Shaping a minibinder against SecB

Our target is the preprotein translocase subunit SecB from Bacteroidota, a member of a chaperone family known for assisting protein export. The site combines a strand at the start of the chain, a neighboring helical surface, and a loop leading into a later helix.

The target sequence is: MLEAQKAAFSFESFKVPKFSYDEGNHLGTELNVGFLPSGQYNSESGKFELTLKFVTHDVGNENKVVFELTSISIFKFSPAVPFNEIPPFFYKNAIAIIFPYIRSFISTLTLQADTKLLKLGLMNLSNLEKPLIANTTEV

We start from this 88-residue minibinder: GFEFEFFYEKDEDEEIDEEFLDKVYNKLADVFAYIRQNPGKNKYYEFTIDENGYEATLKIDAEYDPENDVNLVKVYIYIRKKKKGDDQ

The predicted pose of the binder on its target:
Amino acid sequence: MLEAQKAAFSFESFKVPKFSYDEGNHLGTELNVGFLPSGQYNSESGKFELTLKFVTHDVGNENKVVFELTSISIFKFSPAVPFNEIPPFFYKNAIAIIFPYIRSFISTLTLQADTKLLKLGLMNLSNLEKPLIANTTEV
Amino acid sequence: GFEFEFFYEKDEDEEIDEEFLDKVYNKLADVFAYIRQNPGKNKYYEFTIDENGYEATLKIDAEYDPENDVNLVKVYIYIRKKKKGDDQ
Repeated sequence: MLEAQKAAFSFESFKVPKFSYDEGNHLGTELNVGFLPSGQYNSESGKFELTLKFVTHDVGNENKVVFELTSISIFKFSPAVPFNEIPPFFYKNAIAIIFPYIRSFISTLTLQADTKLLKLGLMNLSNLEKPLIANTTEV
Repeated sequence: GFEFEFFYEKDEDEEIDEEFLDKVYNKLADVFAYIRQNPGKNKYYEFTIDENGYEATLKIDAEYDPENDVNLVKVYIYIRKKKKGDDQ
């Protein structure tokens, strides 16, 4: 049986209101990466605000933050849809749209700091979709 | 900015392997990054991902509106689970 989904939305903005980088905490060769996604959706306007928090720690020292950031991304459904009618694949697509912006931010920052460059490879996007859906609320 | 229309279809009722879906969406992320950095350079993108017994066809139509500085992007994602005889 064929399953079909359609979605129309705009990606309007991306910003990073908070970040930190401490080179001194990058002691080893491996980093633990944690993402904490959440969303707020207004079904009257169709505005979806996606907050994505990103934290890295040195593998051997989980109490030492190497890099962290909080990003806020704005999407808008046109026309607006009810919260329970947001297409399930929107969440993966939203993360896929945002990830290059985060990667670019990190690359620019570490290059300007003239330090060891943090490199984000392929994301395990499936691990982010479920938390995003679970942490998305209607406003 | 971007204005997206997504069309997603799959051929089976079964859940699609998450590892395969990750490959599909990482490819999309690369394409969206390219369009952002090169607005209006290409109007059409097409890719096939053939792995783990699945085949995904990705078709992307992209227009650039310089007046509003927006990329108008239509994304078609078609996924099928390959039958045993298809993997020749």

Nothing here is measured in a lab: the structures are computed, and each effect is judged by how a prediction rates the interface.

At the outset, the binder's first strand pairs with the target's, backbone to backbone, while its first helix lies across the target's helical surface and loop. Each mutant is made from the running best and compared with it.

We begin with alanine in place of Phe4, arginine in place of Glu5 and lysine in place of Glu9, all on the binder's strand. Together they are expected to hurt badly, and no reliable complex emerges. Phe4 had rested against the target's Phe9 and Ile97, Glu9 had touched its Ala4, and Glu5 only grazed it. Losing the ring is a plausible cause, but the charge reversals could matter too.

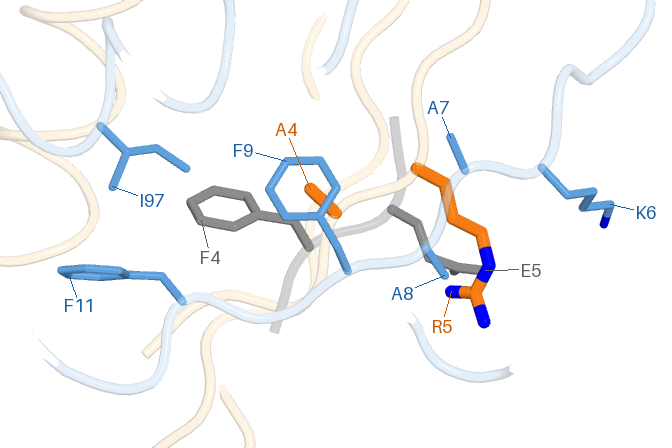
Alanine for Phe4 and arginine for Glu5 near the target's Lys6, Phe9 and Ile97, with old side chains gray, new ones orange and target residues blue. Throughout, dashed lines are the polar contacts of just the one model drawn; the description keeps to bonds found in a majority of the models.

Next we put tryptophan in place of Glu5, isoleucine in place of Lys10 and glutamine in place of Tyr25. This is computed to be strongly unfavorable, leaving the binder's placement uncertain. Isoleucine cannot make Lys10's salt bridge to the target's Glu3, and glutamine lacks the broad ring that Tyr25, on the helix, laid against the target's Lys92 and Asn93. We cannot apportion the blame.

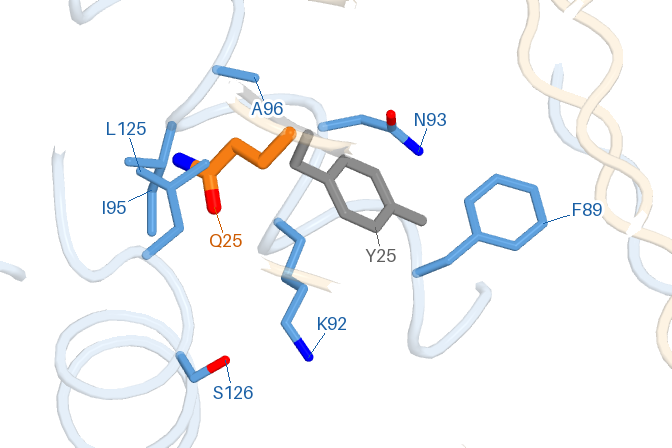
Glutamine for Tyr25, overlaid on the earlier pose, near the target's Lys92 and Asn93.

Now take aspartate in place of Glu3, glutamine in place of Glu12 and proline in place of Asp22. The mutant is expected to hurt a great deal, with no dependable pose. The binder's two glutamates had hardly touched the target, whereas Asp22 hydrogen-bonded to the backbone of its Leu125 and Ser126. Proline offers no such side-chain bonds and can strain a helix, making it a natural suspect.

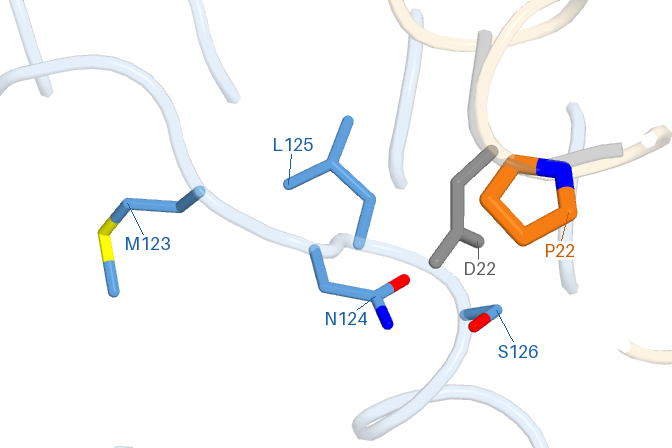
Proline for Asp22 beside the target's Met123 through Ser126.

What about leucine in place of Asp22, alone? That swap is computed to be very unfavorable, and the model cannot dock the binder with confidence. Leucine is comfortable in helices, so the likelier problem is a greasy side chain facing target backbone groups that need a polar partner.

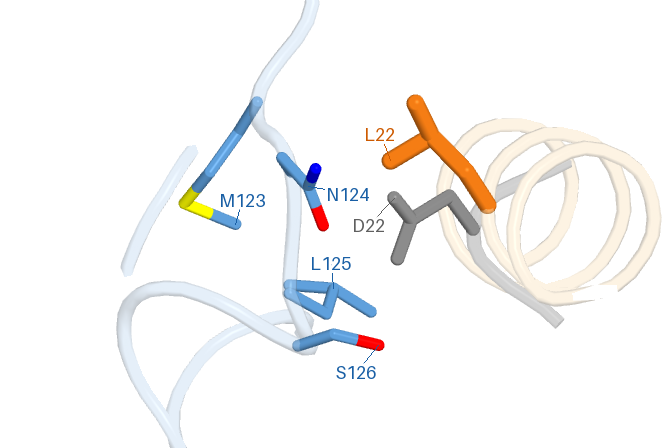
Leucine for Asp22 beside the target's Asn124, Leu125 and Ser126.

Glutamine in place of Asp13 is expected to make essentially no difference. Neither side chain at this binder loop position keeps a steady contact with the target, which probably explains the indifference. We keep the starting design.

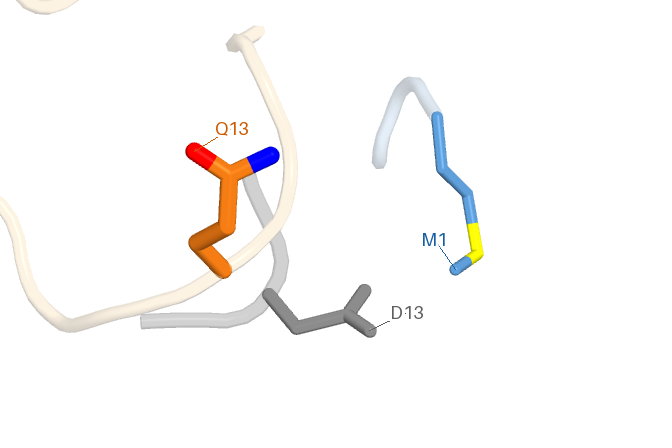
Glutamine for Asp13, with the target's Met1.

Consider glycine in place of Phe6, leucine in place of Asp11 and isoleucine in place of Asn26. The combination is expected to hurt severely and yields no trustworthy pose. Phe6 had nestled among the target's Phe9, Phe89 and Asn93; glycine removes that packing and tends to loosen a strand. Asp11 was peripheral, but Asn26 hydrogen-bonded to the backbone of the target's Met123, which isoleucine's side chain cannot do. Either loss might be responsible.

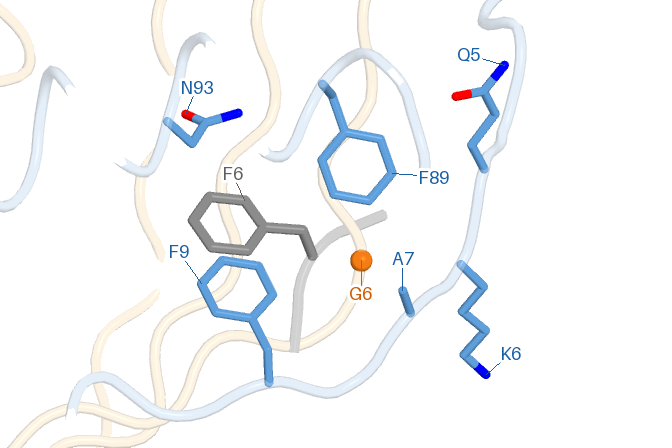
Glycine for Phe6 among the target's Phe9, Phe89 and Asn93.

Then comes leucine in place of Phe2. It is computed to be favorable, and this mutant becomes the running best. Like the ring before it, leucine lies against the target's Phe11 and keeps the backbone bond there. The binder's Phe4 now reaches that residue too, and its Asp22 and Asn26 add packing against the target's Leu125 and Met123, although Asp22 loses its bonds to the target's Ser126. Perhaps the smaller side chain lets the interface settle more closely.

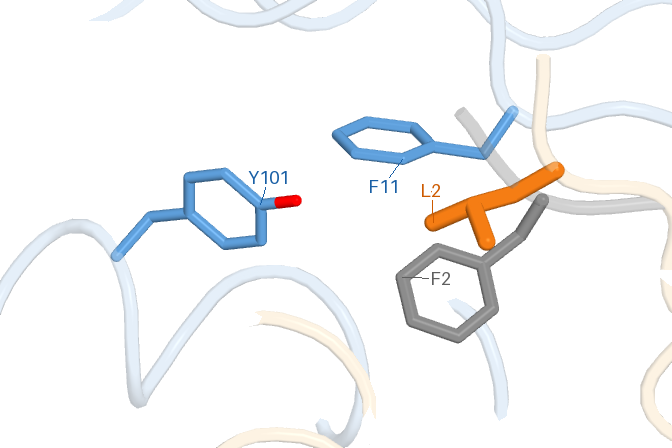
Leucine for Phe2, with the target's Phe11 and Tyr101.

With asparagine in place of Glu9, the change is expected to hurt. Both side chains touch the target's Ala4, so the local contacts explain little. Farther off, the binder's Glu18 comes close to the target's Glu129, a possible repulsion. Glu9 stays.

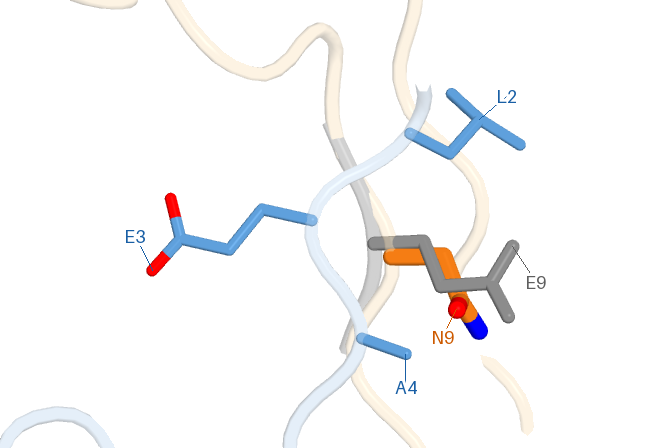
Asparagine for Glu9 near the target's Leu2, Glu3 and Ala4.

Another mutant has alanine in place of Asp11, phenylalanine in place of Asp22 and phenylalanine in place of Tyr78. It is computed to be highly unfavorable, with no convincing complex. Asp11 and Tyr78 had little steady contact in the running best, while Asp22 bonded to the backbone of the target's Leu125. The result echoes leucine at binder position 22, though this mutant does not isolate the cause.

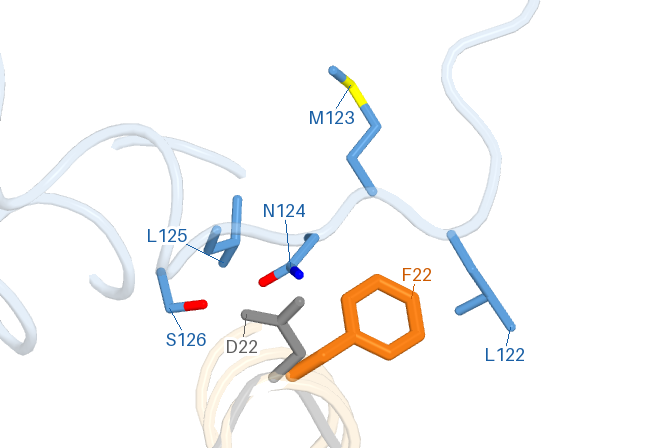
Phenylalanine for Asp22 beside the target's Leu122 through Ser126.

We turn to methionine in place of Ala29, on the binder's helix. This is expected to hurt sharply, and the prediction finds no firm pose. Alanine had fitted against the target's Ala96 and Pro100. A longer side chain may be hard to accommodate with the binder's present residues, but without a pose that remains a guess.

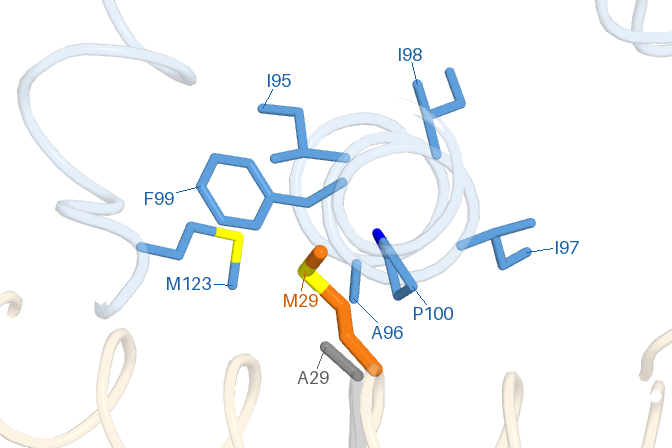
Methionine for Ala29, overlaid on the earlier pose, near the target's Ala96 and Pro100.

Tyrosine in place of Glu3 is computed to be roughly neutral. The ring packs against the target's Ser10, which glutamate only brushed, but the binder's Glu5 loses a salt bridge it had been making to the target's Lys6. Gain and loss may cancel, and the swap is not kept.

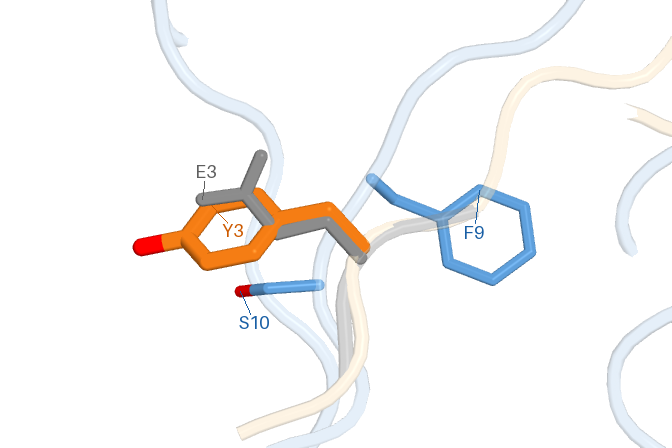
Tyrosine for Glu3 beside the target's Phe9 and Ser10.

Suppose we put serine in place of Phe6, alanine in place of Tyr8 and glutamine in place of Asn26. The set is expected to hurt greatly, and the docking becomes unreliable. Both binder rings had leaned on the target's Phe89, with Phe6 also reaching its Phe9 and Ile97. Small replacements probably leave that hydrophobic patch uncovered, while the longer glutamine may miss Asn26's bond to the target's Met123.

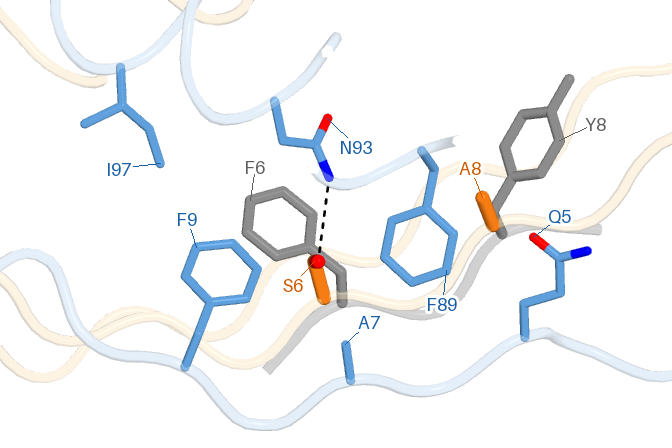
Serine for Phe6 and alanine for Tyr8 near the target's Phe9, Phe89 and Ile97.

Now we try lysine in place of Glu9, tryptophan in place of Glu12 and alanine in place of Glu18. This is computed to be strongly unfavorable, though there is a pose to inspect. Lys9 only skims the target, Trp12 loses the backbone bond Glu12 made to the target's Met1, and the binder's Lys10 loses its backbone bond to the target's Glu3. Ala18 gives up a salt bridge to the target's Lys130, which the binder's Glu15 takes over. The end of the strand pairing seems to fray.

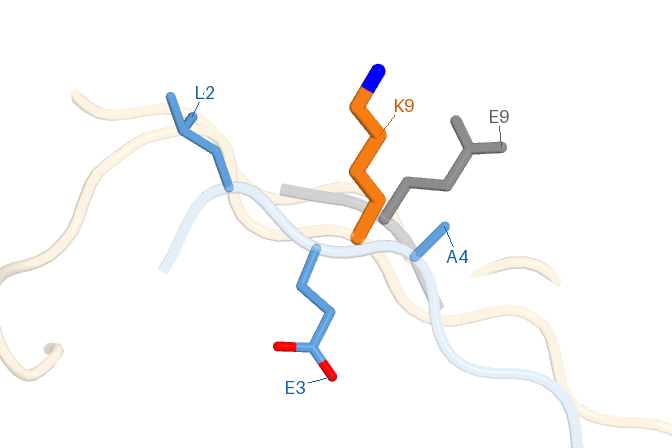
Lysine for Glu9 near the target's Leu2, Glu3 and Ala4.

Histidine in place of Phe32 is expected to hurt. Phenylalanine had covered the target's Ala96 and Ile97; histidine instead hydrogen-bonds to its Tyr101, and the binder's Phe6 also loses touch with the target's Ile97. New polar contacts appear elsewhere, but apparently do not repay the lost hydrophobic packing.

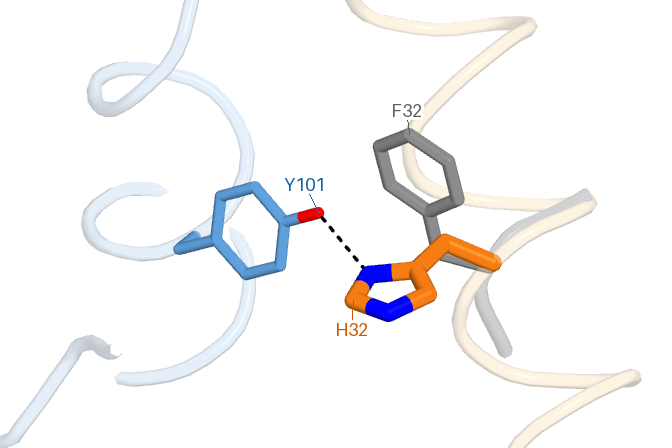
Histidine for Phe32, with the old binder overlaid on the new pose, near the target's Tyr101.

The following mutant carries isoleucine in place of Phe6, glutamate in place of Tyr8 and tyrosine in place of Phe32. It is computed to be strongly favorable, and all three swaps enter the running best. Isoleucine, hydrophobic and well suited to strands, still contacts the target's Phe9, Phe89 and Asn93, though no longer its Ile97. Glu8 keeps the backbone bond to the target's Gln5 and still touches its Phe89. Tyr32 preserves the packing on the target's Ala96 and Ile97 and adds a hydrogen bond to its Asn93. Adding a bond without surrendering packing is an attractive explanation, but no swap can claim the credit alone.

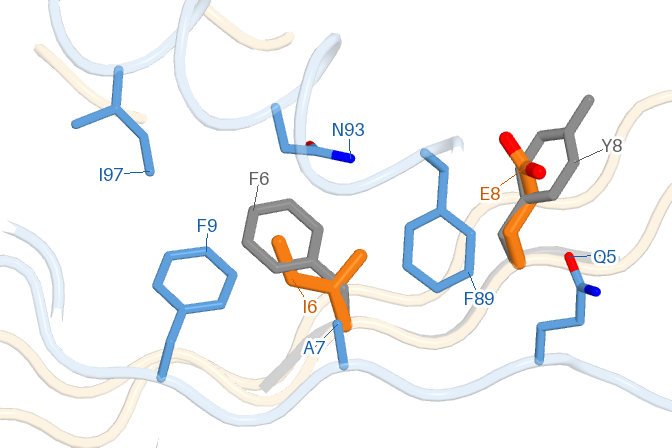
Isoleucine for Phe6 and glutamate for Tyr8 near the target's Gln5, Phe9, Phe89 and Asn93.

Glutamate in place of Leu21 is expected to leave things about level. Leucine scarcely reached the target's Leu125, whereas glutamate forms a salt bridge with its Lys92. Such a bridge may barely repay the cost of drawing charges out of water. The running best is unchanged.

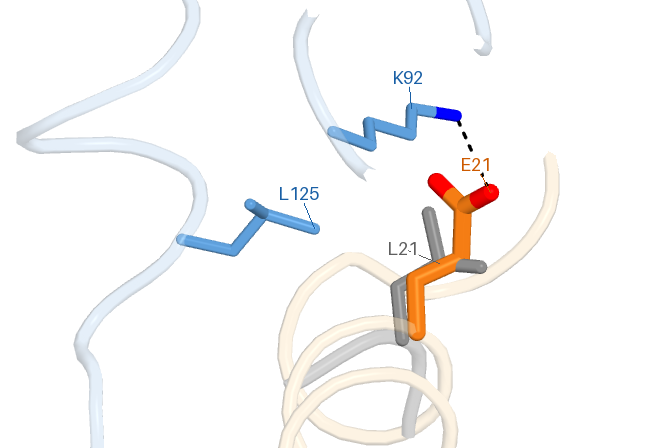
Glutamate for Leu21, with the target's Lys92 and Leu125.

Next are methionine in place of Phe4, proline in place of Asp22 and asparagine in place of Arg36. These are computed to be unfavorable, so we set them aside. Met4 still meets the target's Phe9 and Ile97 but not its Phe11. Pro22 touches the target's Leu125 without the backbone bond, and Asn36 keeps contact with the target's Tyr101 while adding a hydrogen bond. The complex survives proline here, but the lost contacts may outweigh the gains.

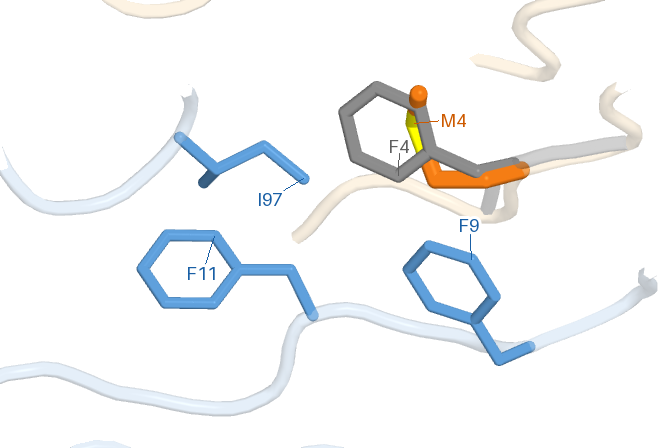
Methionine for Phe4 near the target's Phe9, Phe11 and Ile97.

Take, then, glutamate in place of Phe7, glutamate in place of Leu21 and methionine in place of Ala29. This mutant is expected to help, and it becomes the running best. Glu7 lies against the target's Lys6, a complementary charge, and Glu21 again bridges to its Lys92. Met29 reaches beyond the target's Ala96 and Pro100 to its Phe99, Met123 and Leu125. The binder's Asp22 also bridges to the target's Lys92 and regains its bonds to the target's Ser126.

Recall that methionine alone was strongly unfavorable in an earlier design. Binder positions 6, 7, 8, 21 and 32 now differ, so its value appears to depend on its surroundings, though we cannot say which change matters.

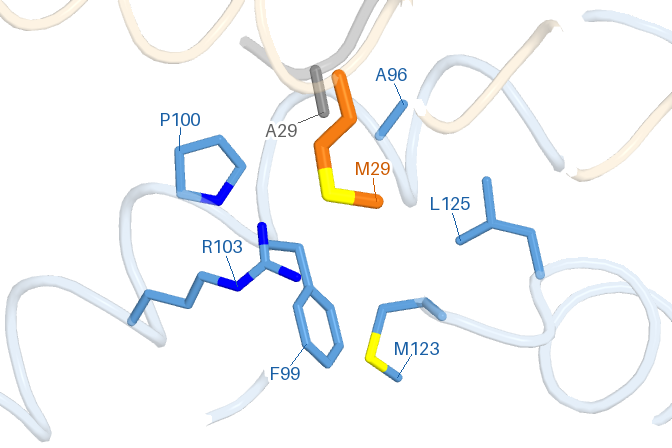
Methionine for Ala29 among the target's Ala96, Phe99, Pro100, Met123 and Leu125.

That mutant is the best overall, with a confidently modelled interface computed to be far more favorable than the start. It carries Leu2, Ile6, Glu7, Glu8, Glu21, Met29 and Tyr32.

Its sequence is: GLEFEIEEEKDEDEEIDEEFEDKVYNKLMDVYAYIRQNPGKNKYYEFTIDENGYEATLKIDAEYDPENDVNLVKVYIYIRKKKKGDDQ

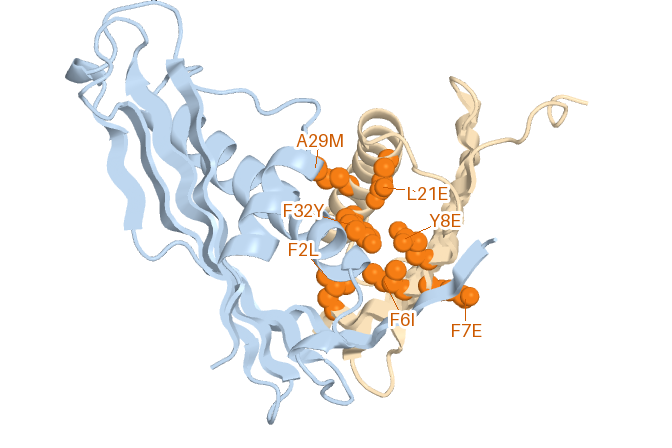
The final complex, with the target pale blue, the binder pale orange and side chains that differ from the start as orange spheres.

So what does this target want? The predictions favor a binder strand paired along the target's from Met1 to Phe11, with hydrophobic side chains at binder positions 2, 4 and 6. Leucine, phenylalanine and isoleucine serve there, facing the target's Phe11, Phe9, Ile97 and Phe89. Binder position 9 does best as glutamate.

On the binder's helix, they favor aspartate at 22 and retaining asparagine at 26 to bond with the target's backbone from Met123 to Ser126. They also favor keeping Tyr25 against the target's Lys92 and Asn93, and a large aromatic at 32 over its Ala96 and Ile97. Methionine at 29 and glutamate at 21 belong to the best combination, though neither helped alone.

The predictions argue against nonpolar residues at binder position 22 and histidine at 32 and, less certainly, against tiny side chains at 4 or 6 and swaps that loosen the end of the strand pairing.